A tyrosine, with its aromatic ring and hydroxyl tip, is the most distinctive residue of this site on a cyclic nucleotide-binding protein from Verrucomicrobiae. Helices and loops of the target make up the site, and the binder is a 65-residue miniprotein.

Target: MSNETPFIRGIKFLQANALFGGFTEKDLEAVLPLMEEESFKEGDYIIREGETGDRLHFIEKGRVDVTKDTKDGETLLTTLGPGDEFGEMELIDIRPRSATVRAVEEVVTLSLTNRNLLRLYHNDVEIFARLVLNLAREVSRRFRKAEERWFGDEEAT

Starting binder: SKYYKLKKDLKLAVLLFGGSISDEELDELFDEVESESDDDDDDDDDSEEDGIKFFAKALAKILNQ

Backbone model:
Amino acid sequence: MSNETPFIRGIKFLQANALFGGFTEKDLEAVLPLMEEESFKEGDYIIREGETGDRLHFIEKGRVDVTKDTKDGETLLTTLGPGDEFGEMELIDIRPRSATVRAVEEVVTLSLTNRNLLRLYHNDVEIFARLVLNLAREVSRRFRKAEERWFGDEEAT
Amino acid sequence: SKYYKLKKDLKLAVLLFGGSISDEELDELFDEVESESDDDDDDDDDSEEDGIKFFAKALAKILNQ
């Protein structure tokens, strides 16, 4: 039986997340109180395309589908699970959400609002900068993987 | 230079904040941040930590605009 407090569980979860790479335990202890735990039931819409968003979500439990309305109807872009994040595009761009995110099972997230991200910036700019740098590098990594998939199809079978 | 990769990272970070920065503006920003770094600590480390401090200063200048 686990006797861990929710706070200790949250710290351990963040330690395993690539977006918190390079964070010390003390850094995470400064960030976690600025986050909110949110729960969603299967079928819940967490983000709807066109809505104004204000937060980034880190998935602790469950899976979500990311979809977008296209000329051909609703299109599945990807599925995200524990350790993944979503809402980062709206974290930076205050424009309407660019895609819909829906829970396909019970989902628990830790979320970080834009307001609390600004508090982090004010309180410790180096912690803030590390998070932003990690986000930028994750986006860059995803772009490189997309390129590898395109060129990697040249392998013989 | 060791700042070339950080310039790319910062340019992408600015895009993530819904903005944009020209290469000329980026170069001027990095020159400004370098001039404010009067410490002559020869980089006795090429560590990510020094890059983070530099990145944080550059990002703060953009966000204070």
């Amino acid at each position: 039986m686990s006797n861990e407090t929710p706070f200790i569980r949250g710290i351990k979860f963040l330690q395993a997340n690539a977006l918190f790479g390079g964070f010390t335990e003390k850094d995470l202890e400064a960030v976690l109180p600025l986050m909110e735990e949110e729960s969603f039931k299967e079928g819940d819409y967490i983000i709807r395309e066109g809505e104004t968003g204000d937060r980034l979500h880190f998935i602790e439990k469950g899976r979500v589908d990311v979809t977008k309305d296209t000329k051909d109807g609703e299109t599945l872009l990807t599925t995200l699970g524990p350790g993944d994040e979503f809402g980062e595009m709206e974290l930076i761009d205050i424009r309407p959400r660019s895609a819909t995110v829906r829970a396909v099972e019970e989902v628990v997230t830790l979320s970080l609002t834009n307001r609390n991200l600004l508090r982090l910036y004010h309180n410790d700019v180096e912690i803030f900068a590390r998070l932003v740098l990690n986000l930028a590098r994750e986006v860059s990594r995803r772009f490189r993987k997309a390129e590898e998939r395109w060129f990697g199809d040249e392998e013989a079978t | 230079s060791k700042y070339y990769k950080l310039k790319k990272d910062l340019k992408l970070a600015v895009l993530l904040f819904g903005g944009s920065i020209s290469d000329e503006e980026l170069d001027e920003l990095f020159d400004e941040v370098e001039s404010e770094s009067d410490d002559d600590d020869d980089d006795d480390d090429d560590s990510e930590e020094d890059g983070i401090k530099f990145f944080a200063k550059a990002l703060a200048k953009i966000l204070n605009q």

All structures and outcomes here are computed by a structure prediction model, and none is measured in an assay. Each trial makes one or more swaps in the best binder so far, called the reference, and is compared with it. The first reference is the starting binder, which the model cannot place on the target with confidence.

Trial 1. What does E48->L, in the binder's third helix, do to the starting design?

Result: The swap is predicted to be harmful. It trades a negative charge for a branched hydrocarbon, but neither version has a dependable position on the target, so contacts cannot explain the decline. The reference stays.

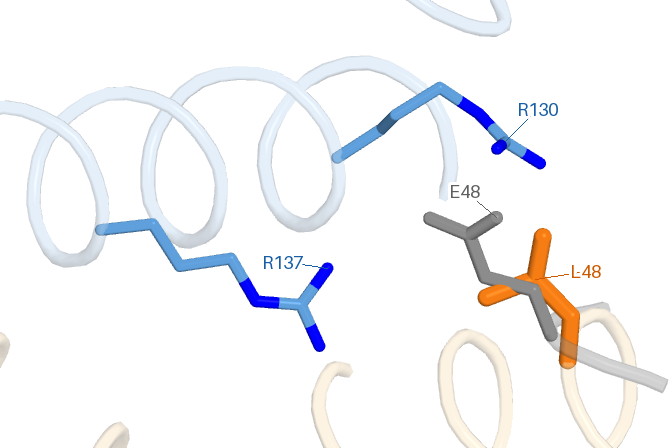
E48->L near target R130 and R137, with the old side chain in gray, the new one in orange and target residues in blue. Throughout, dashed lines are the polar contacts of just the one model drawn; only those that persist from model to model count as bonds in the text.

Trial 2. How does E48->M fare at the same position?

Result: It underperforms in silico and is dropped. Methionine is more flexible than leucine but also uncharged, so the loss of glutamate's charge may be the common cause. With the binder still unplaced, that is only a guess.

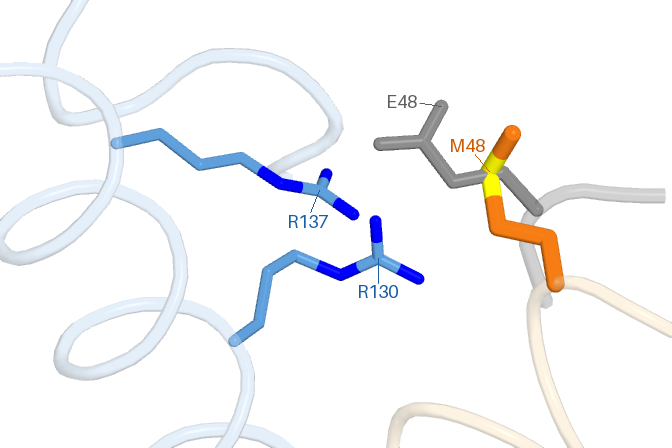
E48->M with target R130 and R137.

Trial 3. What follows from F17->Y/A56->S, in the binder's first and third helices?

Result: The binder is less likely to bind, by the model. Each swap adds a hydroxyl to a nonpolar side chain. No reliable complex appears before or after, and the effects of the swaps cannot be separated. Neither is kept.

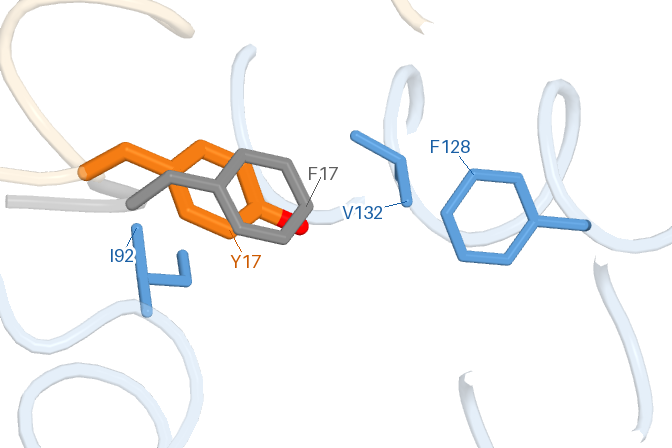
F17->Y with target I92, F128 and V132.

Trial 4. What happens with F17->L?

Result: This swap is predicted to stabilize the complex greatly, and the variant becomes the reference. The model now places the binder confidently, with its L17 resting against target I92 and F128. Leucine keeps the hydrophobic character of phenylalanine in a smaller, nonplanar shape, which probably fits between these residues better than a rigid ring.

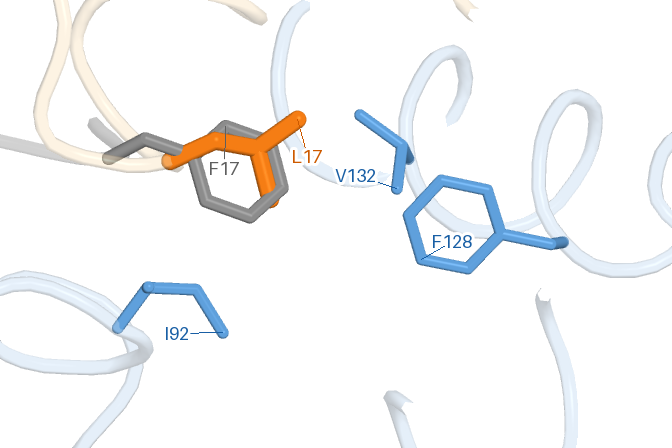
F17->L with target I92, F128 and V132.

Trial 5. How does the binder respond to L17->Q/L63->G, in its first and third helices?

Result: It underperforms badly in silico and no longer has a well-defined position. In the reference, binder L17 meets target I92 and F128, while binder L63 meets target Y121 and F128. Glutamine brings a polar amide to this nonpolar patch, and glycine removes a side chain and tends to loosen a helix. Either could be responsible, and both leucines stay.

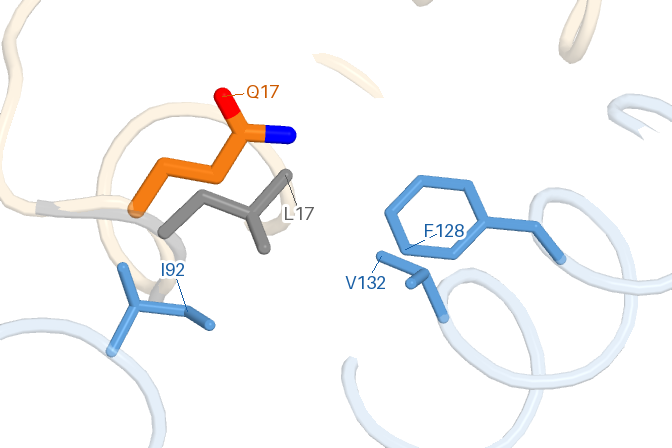
L17->Q, laid onto the reference's pose, with target I92, F128 and V132.

Trial 6. What is the effect of F55->V, in the third helix?

Result: The swap is predicted to be very harmful and is discarded. Binder F55 lies against target A129 and L133, and with valine the model becomes unsure where the binder sits. Valine is hydrophobic too, so the likely problem is size: it may be too short to cover the surface that the ring does.

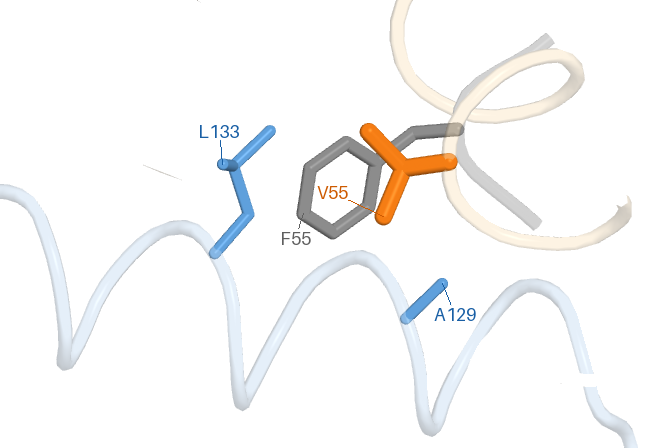
F55->V with target A129 and L133.

Trial 7. What comes of L12->I, in the first helix?

Result: It is predicted to be helpful and is carried forward. Binder L12 touches target A136 and V139, and isoleucine keeps those partners while also reaching S140. Elsewhere, binder I52 gains contact with target E126, and binder L59 with target V132. Moving the side chain's branch closer to the backbone seems to let the helices settle more snugly.

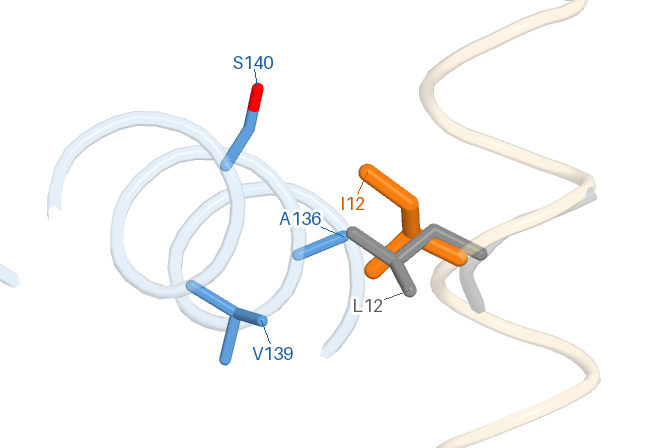
L12->I with target A136, V139 and S140.

Trial 8. How does I12->E compare with the new reference?

Result: By the model, this variant is far less likely to bind, and its placement becomes uncertain. Binder I12 sits on target A136, V139 and S140, none of which offers a positive charge. Burying a carboxylate there would probably cost its hydration with little in return. Isoleucine remains.

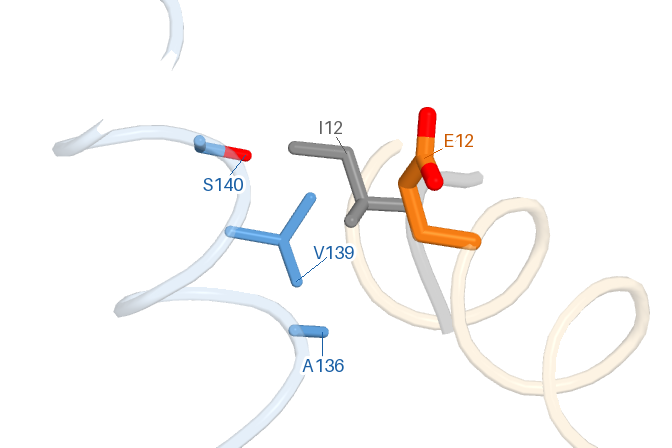
I12->E with target A136, V139 and S140.

Trial 9. What about L17->W/G18->R, at the end of the first helix and in the loop after it?

Result: The pair is predicted to destabilize the complex severely, leaving no trustworthy arrangement, and is rejected. In the reference, binder L17 presses on target I92, and binder G18 only grazes target D93 and R95. Tryptophan may be too bulky, while arginine could crowd the target loop or be repelled by R95. The trial cannot distinguish these causes.

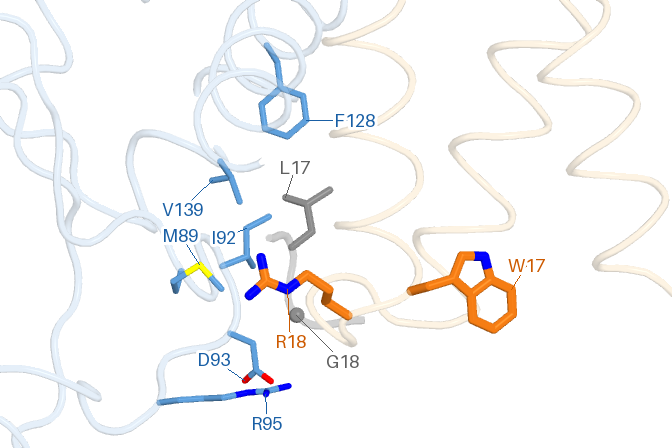
L17->W/G18->R, laid onto the reference's pose, with target M89, I92, D93, R95, F128 and V139.

Trial 10. What does N64->L do near the end of the third helix?

Result: It underperforms in silico, so asparagine stays. Binder N64 brushes target Y121, whereas leucine makes no lasting contact with the target. A small polar amide, able to hydrogen bond with a tyrosine or with water, may suit this edge of the interface better than a hydrocarbon.

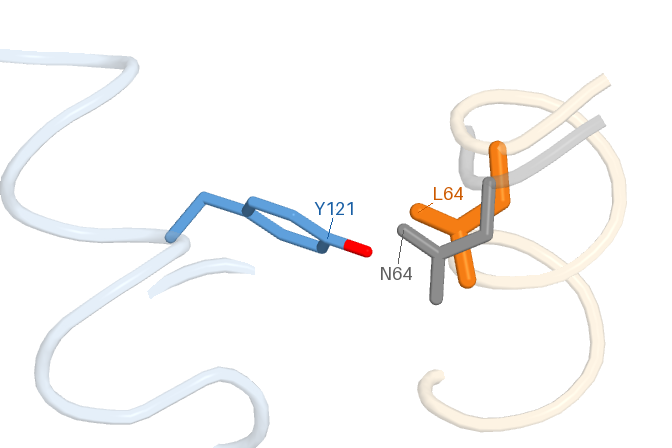
N64->L with target Y121.

Trial 11. How does L17->A/L59->K, in the first and third helices, turn out?

Result: These swaps are predicted to be very harmful, and the model cannot settle on a complex. Binder L17 normally contacts target I92, and binder L59 nestles among target F128, A129 and V132. Alanine may leave a gap, and lysine would put a charge on a hydrophobic surface. Neither can be blamed alone, and the reference is unchanged.

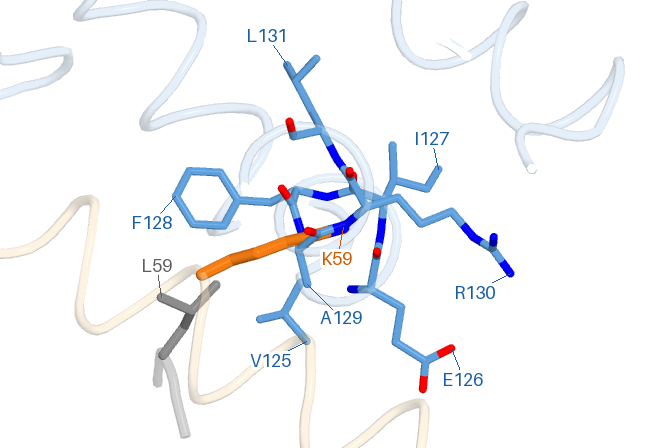
L59->K, laid onto the reference's pose, with target V125, E126, F128, A129 and R130.

Trial 12. What happens with A60->L, in the third helix?

Result: The variant underperforms by a wide margin in silico and is set aside. Binder A60 only skims target Y121, and leucine does make fuller contact with it. However, binder A56 loses target V125 and E126, and binder L6 loses target L133. The larger side chain may act as a wedge, gaining a local contact while shifting the rest of the binder.

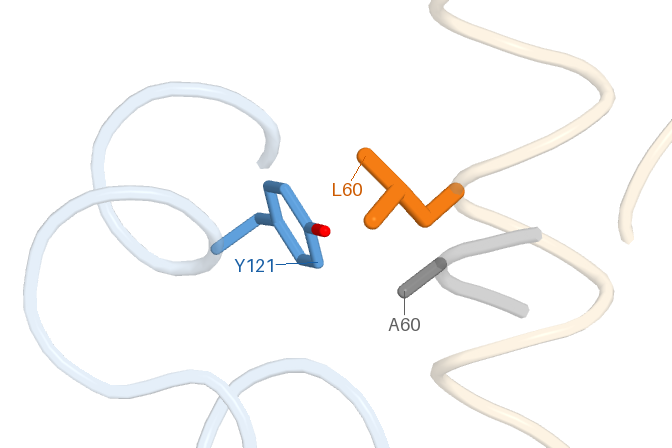
A60->L with target Y121.

Trial 13. What is the outcome of A13->N/E49->L, in the first and third helices?

Result: Binding becomes much less likely, by the model, and the binder has no clear placement. In the reference, binder A13 lightly touches target V132 and A136. Binder E49 forms a salt bridge with target R130, although it also lies near the negative target E126. Leucine removes the attraction along with the repulsion, and asparagine adds polar bulk beside nonpolar residues. Either swap might account for the loss, and both are dropped.

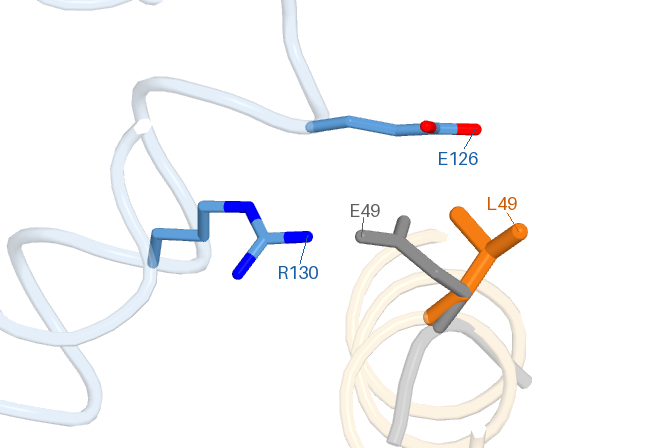
E49->L, laid onto the reference's pose, with target E126 and R130.

Trial 14. How does L16->F/N64->E, in the first and third helices, fare?

Result: A large destabilization of the complex is predicted, with no dependable structure remaining. Binder L16 fits among target L91, L135, A136 and V139, and its backbone hydrogen bonds to the backbone of target E90 and L91. A ring might overfill that space. Glutamate meanwhile adds a charge where binder N64 brushes target Y121, so the cause is unresolved. The reference holds.

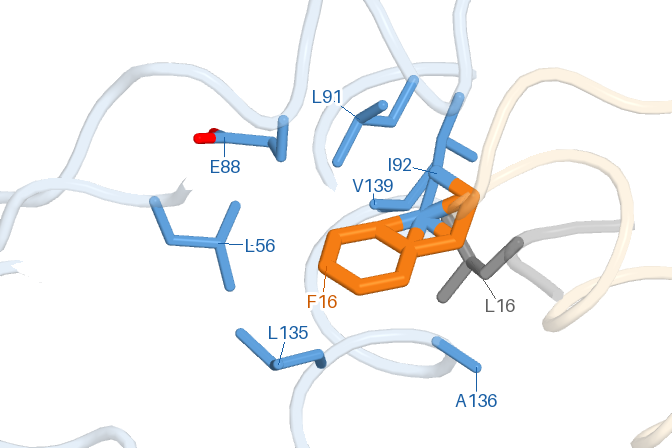
L16->F with target L91, I92, L135, A136 and V139.

Trial 15. What do the neighboring swaps G51->F/I52->V do in the third helix?

Result: Together they outperform in silico, giving a new reference. Binder G51 has no consistent target contact, while phenylalanine just reaches target R137. Binder V52 lies against target E126 and R130, as isoleucine does. Binder E48 switches its salt bridge from target R130 to R137, binder F55 gains target V132, and binder L6 loses target L133. Replacing glycine may steady the helix, and valine may let it sit closer, but neither swap is tested alone.

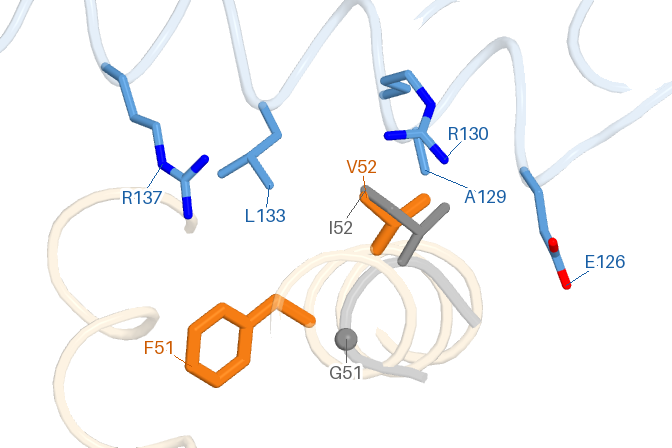
G51->F/I52->V with target E126, A129, R130, L133 and R137.

Trial 16. What follows from D9->L, in the first helix?

Result: The swap is predicted to be highly harmful, and the model loses confidence in the binder's position. Binder D9 rests against target L133 and forms a salt bridge with target R137. Leucine could in principle pack there but cannot pair with arginine, which suggests that the charge matters. Aspartate is retained.

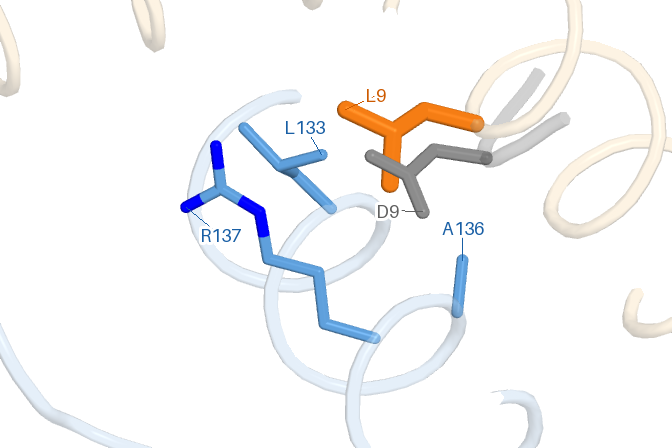
D9->L, laid onto the reference's pose, with target L133, A136 and R137.

Trial 17. What does L17->F do in the current reference?

Result: It underperforms heavily in silico and is not kept. Binder L17 now lies against target M89, L91 and I92, with backbone hydrogen bonds to L91 and I92. Phenylalanine touches target L91 and V132 instead, without those bonds. Binder L6 regains target L133, but binder L16 loses target L135, and binder E49 loses its salt bridge to target R130. The ring appears to push the binder out of its fit with the loop, consistent with trial 4.

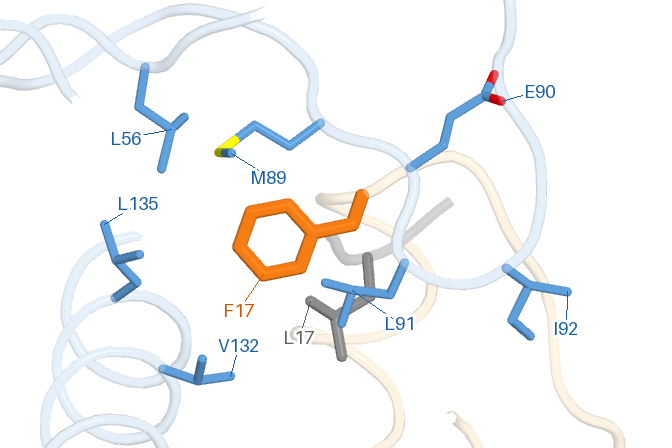
L17->F with target M89, E90, L91, I92, V132 and L135.

Trial 18. And how does L17->H compare?

Result: The model finds it far less likely to bind and gives it no reliable placement. Histidine offers a flat, polar ring where leucine meets the nonpolar target M89, L91 and I92. Both shape and polarity probably count against it, and the backbone hydrogen bonds to the loop may depend on a good side-chain fit. Leucine stays.

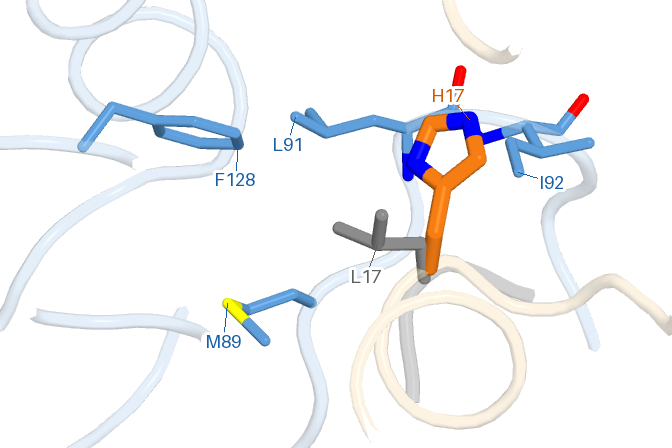
L17->H, laid onto the reference's pose, with target M89, L91, I92 and F128.

Trial 19. What is the effect of F51->Y, in the third helix?

Result: The swap is predicted to destabilize the complex strongly and is rejected. Binder F51 only grazes target R137, whereas tyrosine leans on target L133. Farther away, binder L17 gains target F128 but loses L91 and I92, and binder L16 loses target M89. The added hydroxyl seems to shift the binder away from the loop, though the contacts do not show how.

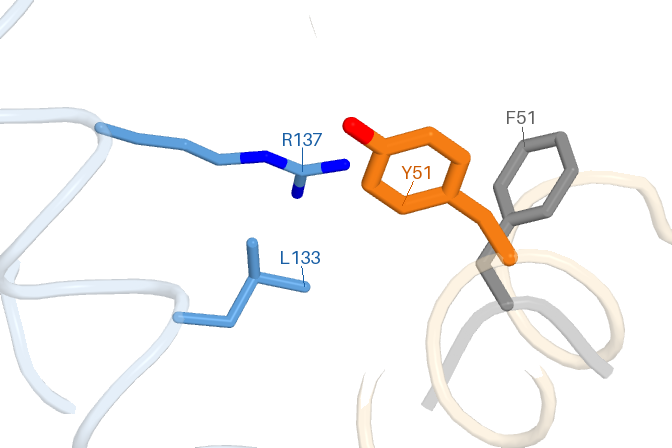
F51->Y with target L133 and R137.

The best design overall is the reference from trial 15. It carries L12->I/F17->L/G51->F/I52->V, has a confidently modelled interface, and is far more likely to bind than the start, by the model.

Final binder: SKYYKLKKDLKIAVLLLGGSISDEELDELFDEVESESDDDDDDDDDSEEDFVKFFAKALAKILNQ

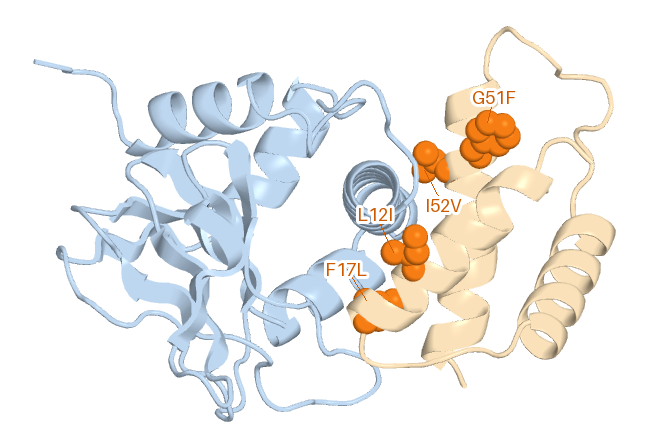
The whole final complex, with the target in pale blue, the binder in pale orange and the side chains that differ from the start as orange spheres.

For this target, the predictions favor a closely fitted hydrophobic center supplied by the binder's first and third helices. The best-supported choice is leucine at binder position 17, against target M89, L91 and I92, with its backbone bonded to that loop. Beside it, binder L16 contacts target M89, L135, A136 and V139, and isoleucine is preferred at binder position 12, over target A136, V139 and S140. The third helix supplies a large hydrophobic side chain, F55, for target A129, V132 and L133. Binder L59 and L63 extend that surface across target F128, although they and L16 are only changed in paired swaps.

Around this center, the predictions favor acidic side chains facing the target's arginines: binder D9 and E48 for R137, and binder E49 for R130, with the clearest evidence for D9. The polar binder N64 hydrogen bonds to target Y121 in the final model, as binder K8 does to target S140. Alanine is preferred to leucine at binder position 60, and F51 and V52 are favored as a pair.

The changes the predictions disfavor are rings at binder position 17, a negative charge at 12, a short side chain at 55, extra bulk at 60, tyrosine at 51, and hydrophobic replacements for D9, E48 or N64. A new local contact is a poor trade, by the model, when it disturbs the fit along the target's helix and loop.